Nanobody design against small ribosomal subunit protein bS6

The target is small ribosomal subunit protein bS6 from Candidatus Acidulodesulfobacterales.

Target sequence: MTKGGILKNNIFSDINHNFPRKYETVIIINPDLDDSQYNQFIEKIKGIIVKENAEIISISDWGLRKLSYEIKKISKGRYVVIHFLAKSNVVAELERNLRNIEDCLRYQTVLFTNDLESSKEEAVNV

Starting nanobody, numbered sequentially along the chain: EVQLVESGGGLVQPGGSLRLSCAASGSIYNVLTKAWYRQAPGKGRELVAGINSNGITYYADSVKGRFTISRDNAKNTLYLQMNSLRPEDTAVYYCAFLIYRRSTGRYYRYWGQGTLVTVSS

Folding the sequences together gives this model.
């Protein structure tokens, strides 16, 4: 018999029995939005995610990029990548809203199941 | 080890203001988000406001325009300025840090013990 109570009672498993998961949503946005319209779009997305107690880890503006094929006769789009910590119901609600937003040309959400941050240690915010 | 200590709660009249503080100490690195949650009697804990490592803020609809989250990285302190307080804001307010631990590859949420805010005439 081992004193492996910590290993068998891994505090991570207790934390994880209803643990939210990290998702990545990539959004392709109408490139013709001005800064004000872009900010309104982003604030709307933030509100949808937060409504269900999800937390926003990052919002990365990858800027204007050429599409591999046209969407609504548009050959470029503004790419935004959002990482958030949420339960799966938040993904369904986010995608339902994105489907109905005219300036959202395309969206895709994937679950982060691997540890992309494992090779990197971020400094404490000063 | 991470220790979070909230302060600044109290009794205030409707329409009043309070400023909550959260002092953080210990092994504070790889902090992805800092957030305020609240829990009213008989209800679940809900997100009030958050700020990520790049300074992007987000708010619950019920507090947007009235509450402002901010941080002082030099003091390792998180703040919540609460204006135009209403009786429905009555709750225990908790500070929370979301931290990534490279050694385990997992996300951990650390909590303070909470500070009570009562909004009552």
């Amino acid at each position: 018999m081992t004193k492996g109570g910590i290993l068998k009672n891994n505090i991570f498993s207790d934390i994880n029995h209803n643990f939210p998961r990290k998702y990545e949503t990539v959004i392709i946005i109408n490139p013709d939005l001005d800064d004000s319209q872009y900010n309104q779009f982003i604030e709307k997305i933030k509100g949808i995610i937060v409504k269900e107690n999800a937390e926003i880890i990052s919002i990365s503006d990858w800027g204007l990029r050429k599409l591999s094929y046209e969407i609504k006769k548009i050959s470029k789009g503004r790419y935004v990548v959002i990482h958030f910590l949420a339960k799966s119901n938040v993904v369904a609600e986010l995608e339902r809203n994105l489907r109905n937003i005219e300036d959202c040309l395309r969206y895709q959400t994937v679950l982060f199941t691997n540890d992309l941050e494992s090779s990197k240690e971020e400094a404490v915010n000063v | 080890e991470v220790q979070l200590v909230e302060s600044g709660g109290g009794l205030v009249q409707p329409g009043g203001s309070l400023r909550l503080s959260c002092a953080a100490s210990g092994s504070i690195y790889n902090v992805l988000t800092k957030a305020w949650y609240r829990q009213a009697p008989g209800k679940g804990r809900e997100l009030v406001a958050g700020i990520n490592s790049n300074g992007i803020t987000y708010y619950a609809d019920s507090v947007k325009g009235r509450f402002t989250i901010s941080r002082d990285n030099a003091k390792n302190t998180l703040y919540l300025q609460m204006n135009s307080l209403r009786p429905e804001d009555t709750a225990v307010y908790y500070c929370a840090f979301l931290i990534y631990r490279r050694s385990t590859g997992r996300y951990y949420r650390y909590w303070g013990q909470g500070t009570l805010v009562t909004v009552s005439s």

Every structure and outcome here is a computed prediction, and no binding measurement is involved.

Round 1. N52T changes CDR2 Asn52, which packs against target Ile57 and hydrogen-bonds to its backbone. The mutation is expected to enhance affinity greatly and becomes the baseline. In a shifted pose, Thr52 contacts target Ile56 and Ile57, while binder Thr33 trades its hydrogen bond with target Glu55 for one to the Ile56 backbone. A compact, branched side chain probably sits better against this target strand.

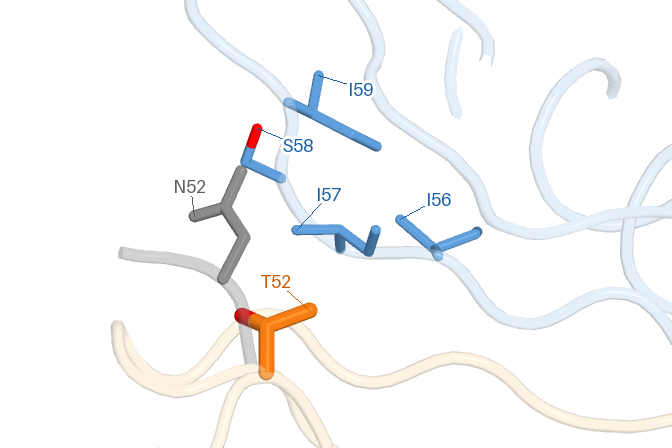
N52T beside target Ile56, Ile57, Ser58 and Ile59, with the old side chain gray, the new one orange and target residues blue. In every panel, a dashed line is a polar contact in that particular model; some don't hold up in repeat predictions, and the text doesn't count them.

Round 2. L32I alters CDR1 Leu32, which rests on target Ile57. The variant is a much poorer predicted binder. Ile32 still reaches Ile57, but the pose moves and binder Thr33 loses its contacts with target Glu55 and Ile56. Branching closer to the backbone may disturb how CDR1 settles.

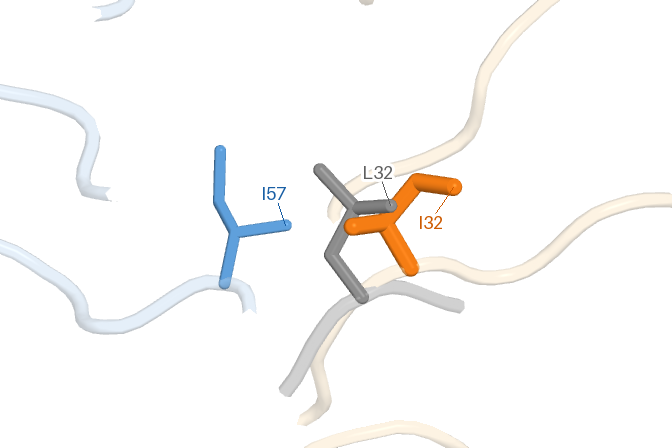
L32I next to target Ile57.

Round 3. N30R + R102F replaces Asn30 in CDR1 and Arg102 in CDR3, neither of which consistently touches the target. In silico, the pair underperforms by a wide margin. No reliable pose emerges, and the contacts cannot explain why or single out either mutation.

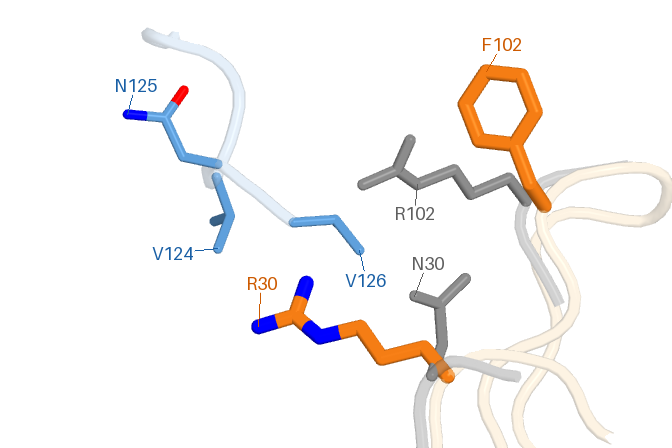
N30R + R102F overlaid on the baseline pose, with target Val124, Asn125 and Val126.

Round 4. T52L enlarges CDR2 Thr52, which lies against target Ile56 and Ile57. This is expected to reduce affinity sharply. Leu52 keeps both neighbors and adds target Ser58, and binder Leu98 meets target Glu55 as the pose shifts. Extra contact evidently need not mean better fit: leucine may be too long here, and it lacks threonine's hydroxyl.

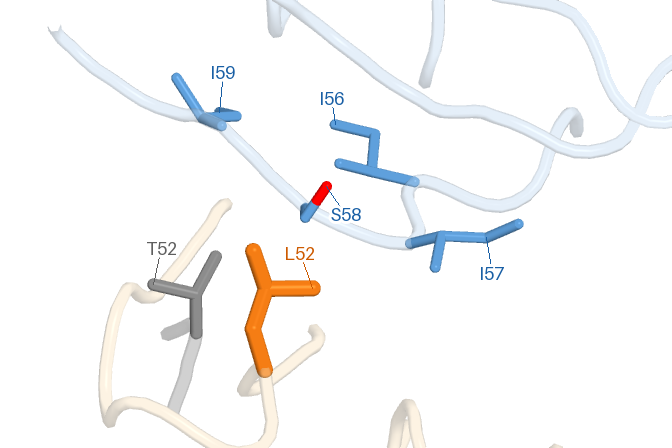
T52L with the target strand from Ile56 to Ile59.

Round 5. I56L changes the binder's CDR2 Ile56, which packs against target Ile59. The result is a poorer predicted binder. Leu56 touches target Lys46 as well as Ile59, but binder Thr33 loses its hydrogen bond to the target Ile56 backbone. The differently branched side chain may nudge the nanobody out of its preferred seating.

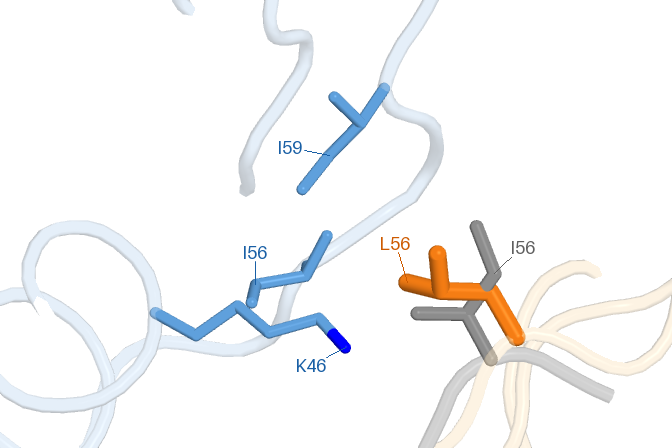
Binder I56L with target Lys46, Ile56 and Ile59.

Round 6. T33S + T57S trims a methyl group from each of two threonines. CDR1 Thr33 contacts target Glu55 and hydrogen-bonds to the target Ile56 backbone, while CDR2 Thr57 makes a backbone hydrogen bond with target Lys46. The pair outperforms the baseline in silico and replaces it. Ser33 hydrogen-bonds to Glu55, and Ser57 keeps the Lys46 bond. With the pose adjusted, binder Leu47 reaches Glu55, Thr52 reaches target Ser58, and binder Ser53 pairs backbone to backbone with target Ile57. Less bulk may allow a closer approach, though the credit cannot be divided between the mutations.

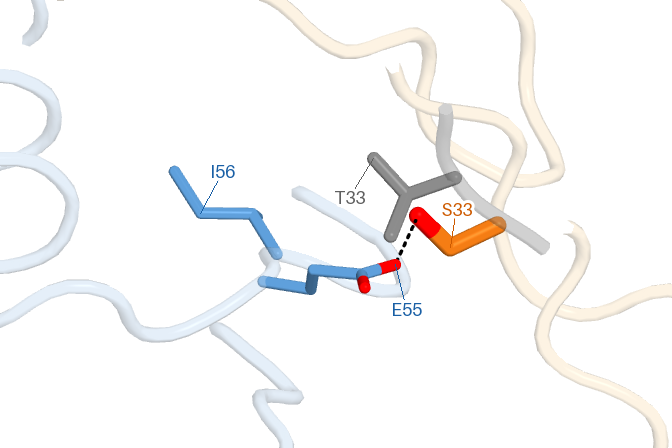
T33S beside target Glu55 and Ile56.

Round 7. S33D + R106P alters Ser33, a hydrogen-bond partner of target Glu55, and CDR3 Arg106, which has no stable target contact. A large reduction in affinity is expected. The complex cannot be modelled with confidence. Asp33 would set a negative charge beside Glu55, and proline could distort CDR3, so either may be responsible.

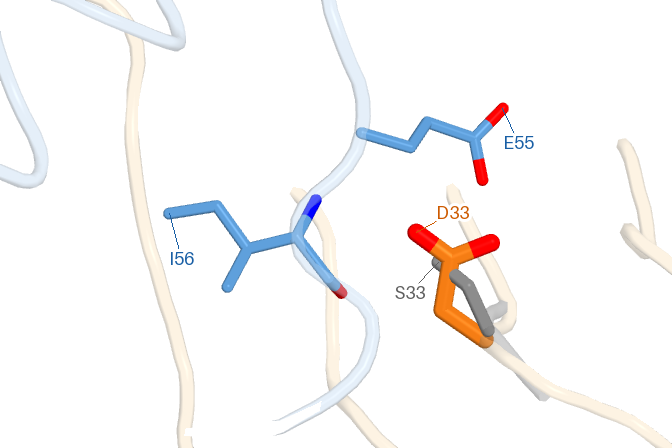
S33D overlaid on the baseline pose, near target Glu55 and Ile56.

Round 8. L32K + N54L replaces Leu32, on target Ile57, and CDR2 Asn54, which contacts target Ser58 and hydrogen-bonds to the Ile59 backbone. This variant underperforms in silico. Lys32 only grazes target Ile56 and Ile57, and Leu54 makes no lasting contact. Binder Ser53 loses its hydrogen bonds to Ile57, and Thr52 leaves Ser58. A charge on a hydrophobic patch and the removal of a hydrogen-bonding amide are both plausible causes.

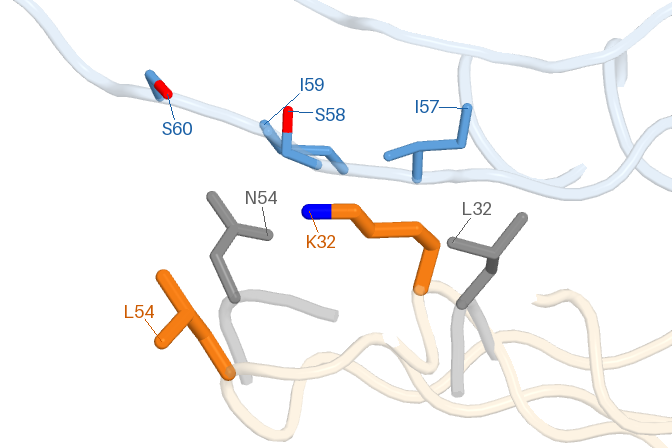
L32K + N54L with the target stretch from Ile57 to Ser60.

Round 9. L32F puts an aromatic ring in place of Leu32, which packs on target Ile57. The mutation is expected to reduce affinity substantially. Phe32 stays on Ile57, but the pose changes: framework Tyr37 and Leu47 stop packing against target Glu55, and Leu47 against target Asn53. The ring may lever the framework away.

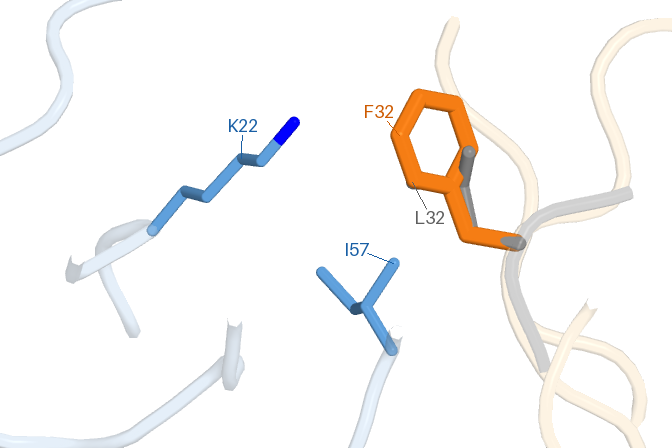
L32F with target Lys22 and Ile57, the previous binder overlaid on the new pose.

Round 10. Y58D replaces CDR2 Tyr58, which spans target Lys46, Val50, Glu55 and Ile56 and hydrogen-bonds to the Ile56 backbone. The design is a far poorer predicted binder. Its placement on the target becomes uncertain. Aspartate probably cannot cover the surface between helix and strand as the ring does, and it brings a negative charge near Glu55.

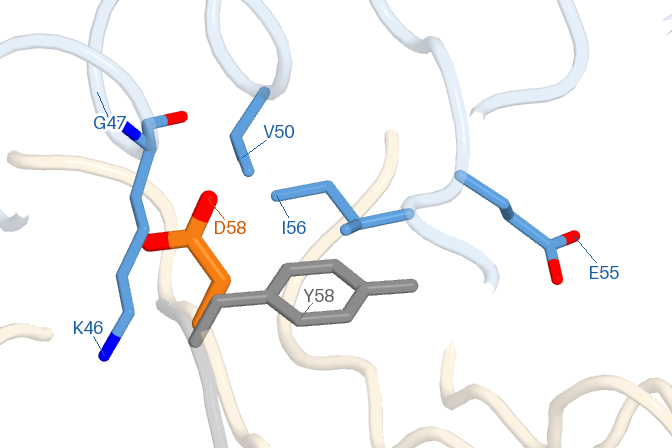
Y58D overlaid on the baseline pose, with target Lys46, Gly47, Val50, Glu55 and Ile56.

Round 11. L32F + S33I changes adjacent CDR1 residues, Leu32 on target Ile57 and Ser33 bonded to target Glu55. The combination underperforms heavily in silico. No dependable pose is found. Phe32 is already unfavorable alone, so the effect of Ile33 is unclear, although it cannot supply serine's hydrogen bond.

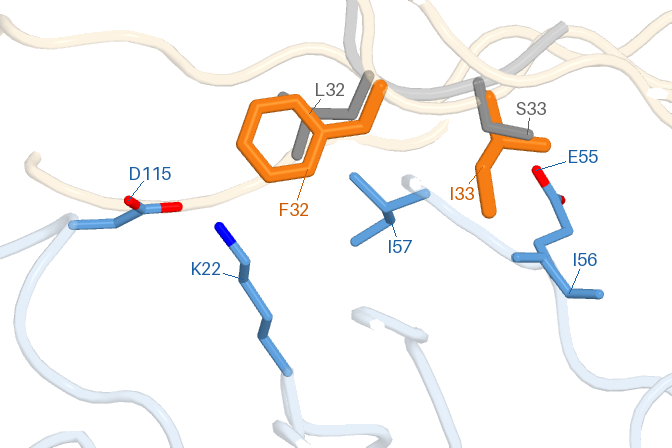
L32F + S33I overlaid on the baseline pose, with target Lys22, Glu55, Ile56, Ile57 and Asp115.

Round 12. A35W enlarges Ala35, at the end of CDR1, which just brushes target Glu55. Affinity is expected to be greatly reduced. The prediction settles on no clear binding mode. Tryptophan probably crowds the space where binder Ser33, Tyr37 and Arg109 meet Glu55.

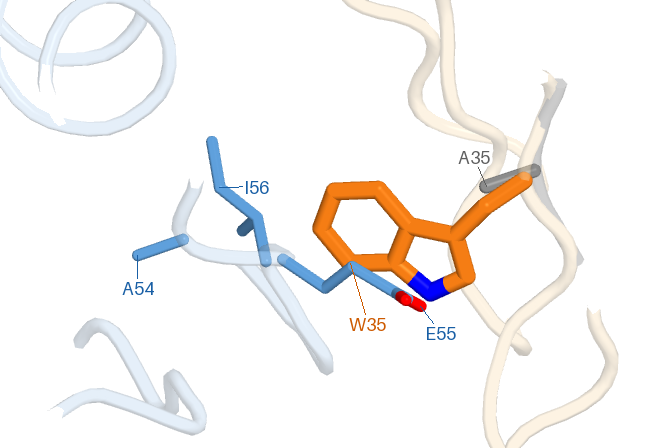
A35W overlaid on the baseline pose, near target Ala54, Glu55 and Ile56.

Round 13. T52V + G105I changes Thr52, lying along target Ile56, Ile57 and Ser58, and CDR3 Gly105, in faint contact with target Leu116. Together they give a much poorer predicted binder. Ile105 meets target Glu117 and binder Tyr110 meets target Val124, but Val52 loses Ser58, binder Ser53 loses its bonds to Ile57, and Leu47 leaves target Glu55. Valine has roughly threonine's shape, so the missing hydroxyl may matter, but a stiffer, bulkier CDR3 could also shift the pose.

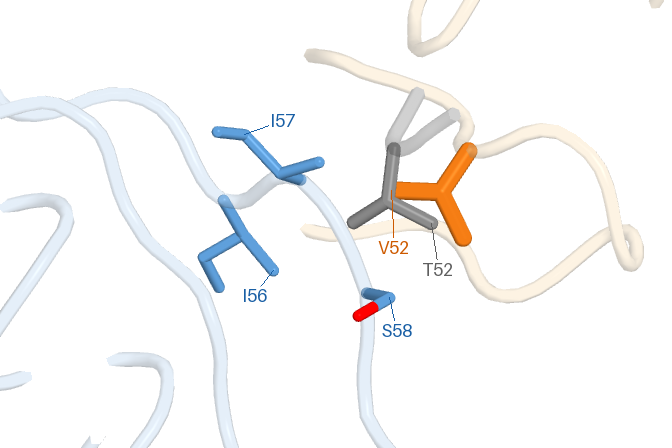
T52V against target Ile56, Ile57 and Ser58.

Round 14. L32A shortens Leu32, the CDR1 contact with target Ile57. In silico it underperforms markedly. The model offers no trustworthy pose, and alanine is probably too short to cover Ile57. Alongside the isoleucine and phenylalanine results, this suggests that both size and shape matter here.

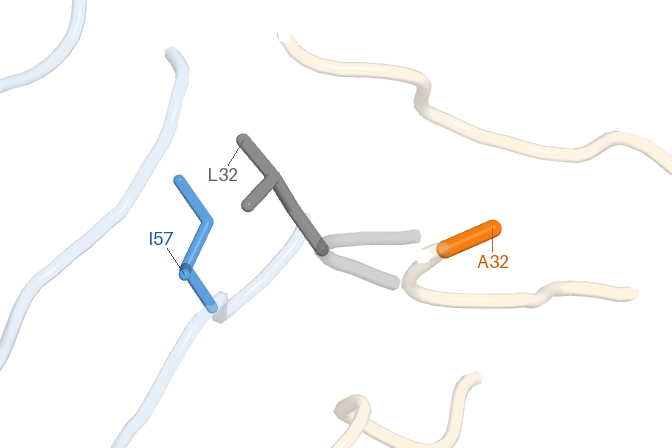
L32A overlaid on the baseline pose, beside target Ile57.

Round 15. L98W + Y107F alters two CDR3 residues: Leu98 packs against target Ile57 and Leu85, and Tyr107 against target Lys22 and Leu85. The pair is expected to enhance affinity and becomes the baseline. Trp98 contacts target Pro20 and Leu85, giving up Ile57, while Phe107 retains Lys22 and Leu85. As the pose shifts, binder Ala35 packs against target Glu55, and framework Arg45 loses a backbone hydrogen bond with target Asn53. The rings may cover the nonpolar patch around Leu85 more fully, but neither mutation is tested alone.

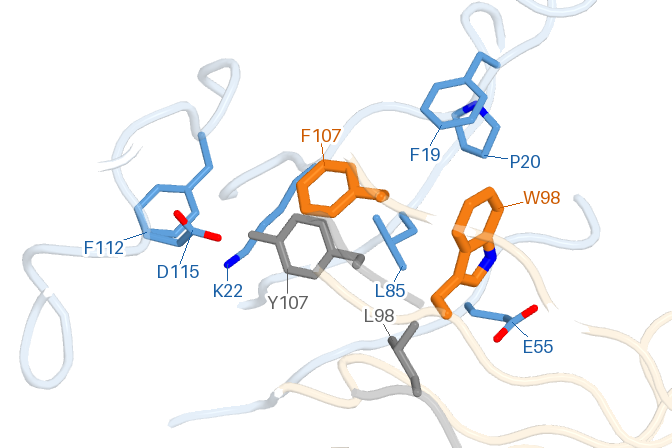
L98W + Y107F with target Phe19, Pro20, Lys22, Glu55, Leu85, Phe112 and Asp115.

The best design overall carries T33S + N52T + T57S + L98W + Y107F. It is a far better predicted binder than the starting nanobody, and its interface is modelled with confidence.

Final sequence: EVQLVESGGGLVQPGGSLRLSCAASGSIYNVLSKAWYRQAPGKGRELVAGITSNGISYYADSVKGRFTISRDNAKNTLYLQMNSLRPEDTAVYYCAFWIYRRSTGRFYRYWGQGTLVTVSS

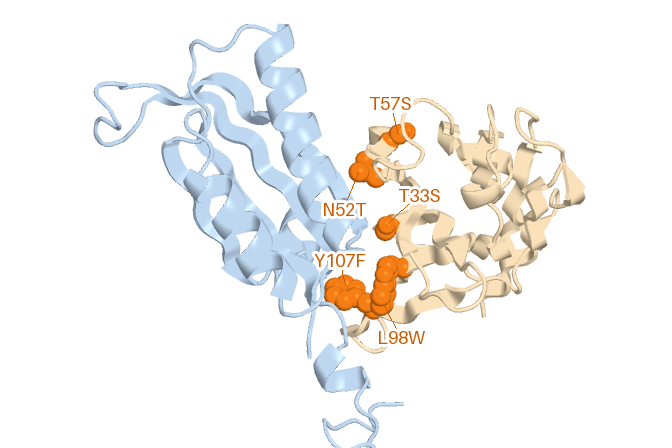
The whole final complex, with the target pale blue, the binder pale orange and side chains that differ from the start as orange spheres.

The predictions favor a binder fitted closely to the target strand from Glu55 to Ile59. Target Glu55 takes hydrogen bonds from binder Ser33 and Tyr37 and a salt bridge from Arg109, with a small Ala35 leaving room. Further along, the preferred binder residues are a compact threonine at 52, Ser53 and Asn54 bonding to the target backbone, and isoleucine at 56 against target Ile59.

Nonpolar contacts flank this strand. The models favor leucine at binder position 32 over target Ile57, and the Trp98 and Phe107 pair around target Pro20, Lys22 and Leu85. On the helix side, they favor the broad ring of Tyr58 across target Lys46 and Val50. Binder Leu47 also covers Val50, and Lys64 forms a salt bridge with target Glu43, though neither is varied.

The predictions argue against negative charge or added bulk near target Glu55, a different size or branching at binder position 32, and leucine at 52 or 56. They give no support to new peripheral contacts that come at the expense of the hydrogen bonds along the target strand.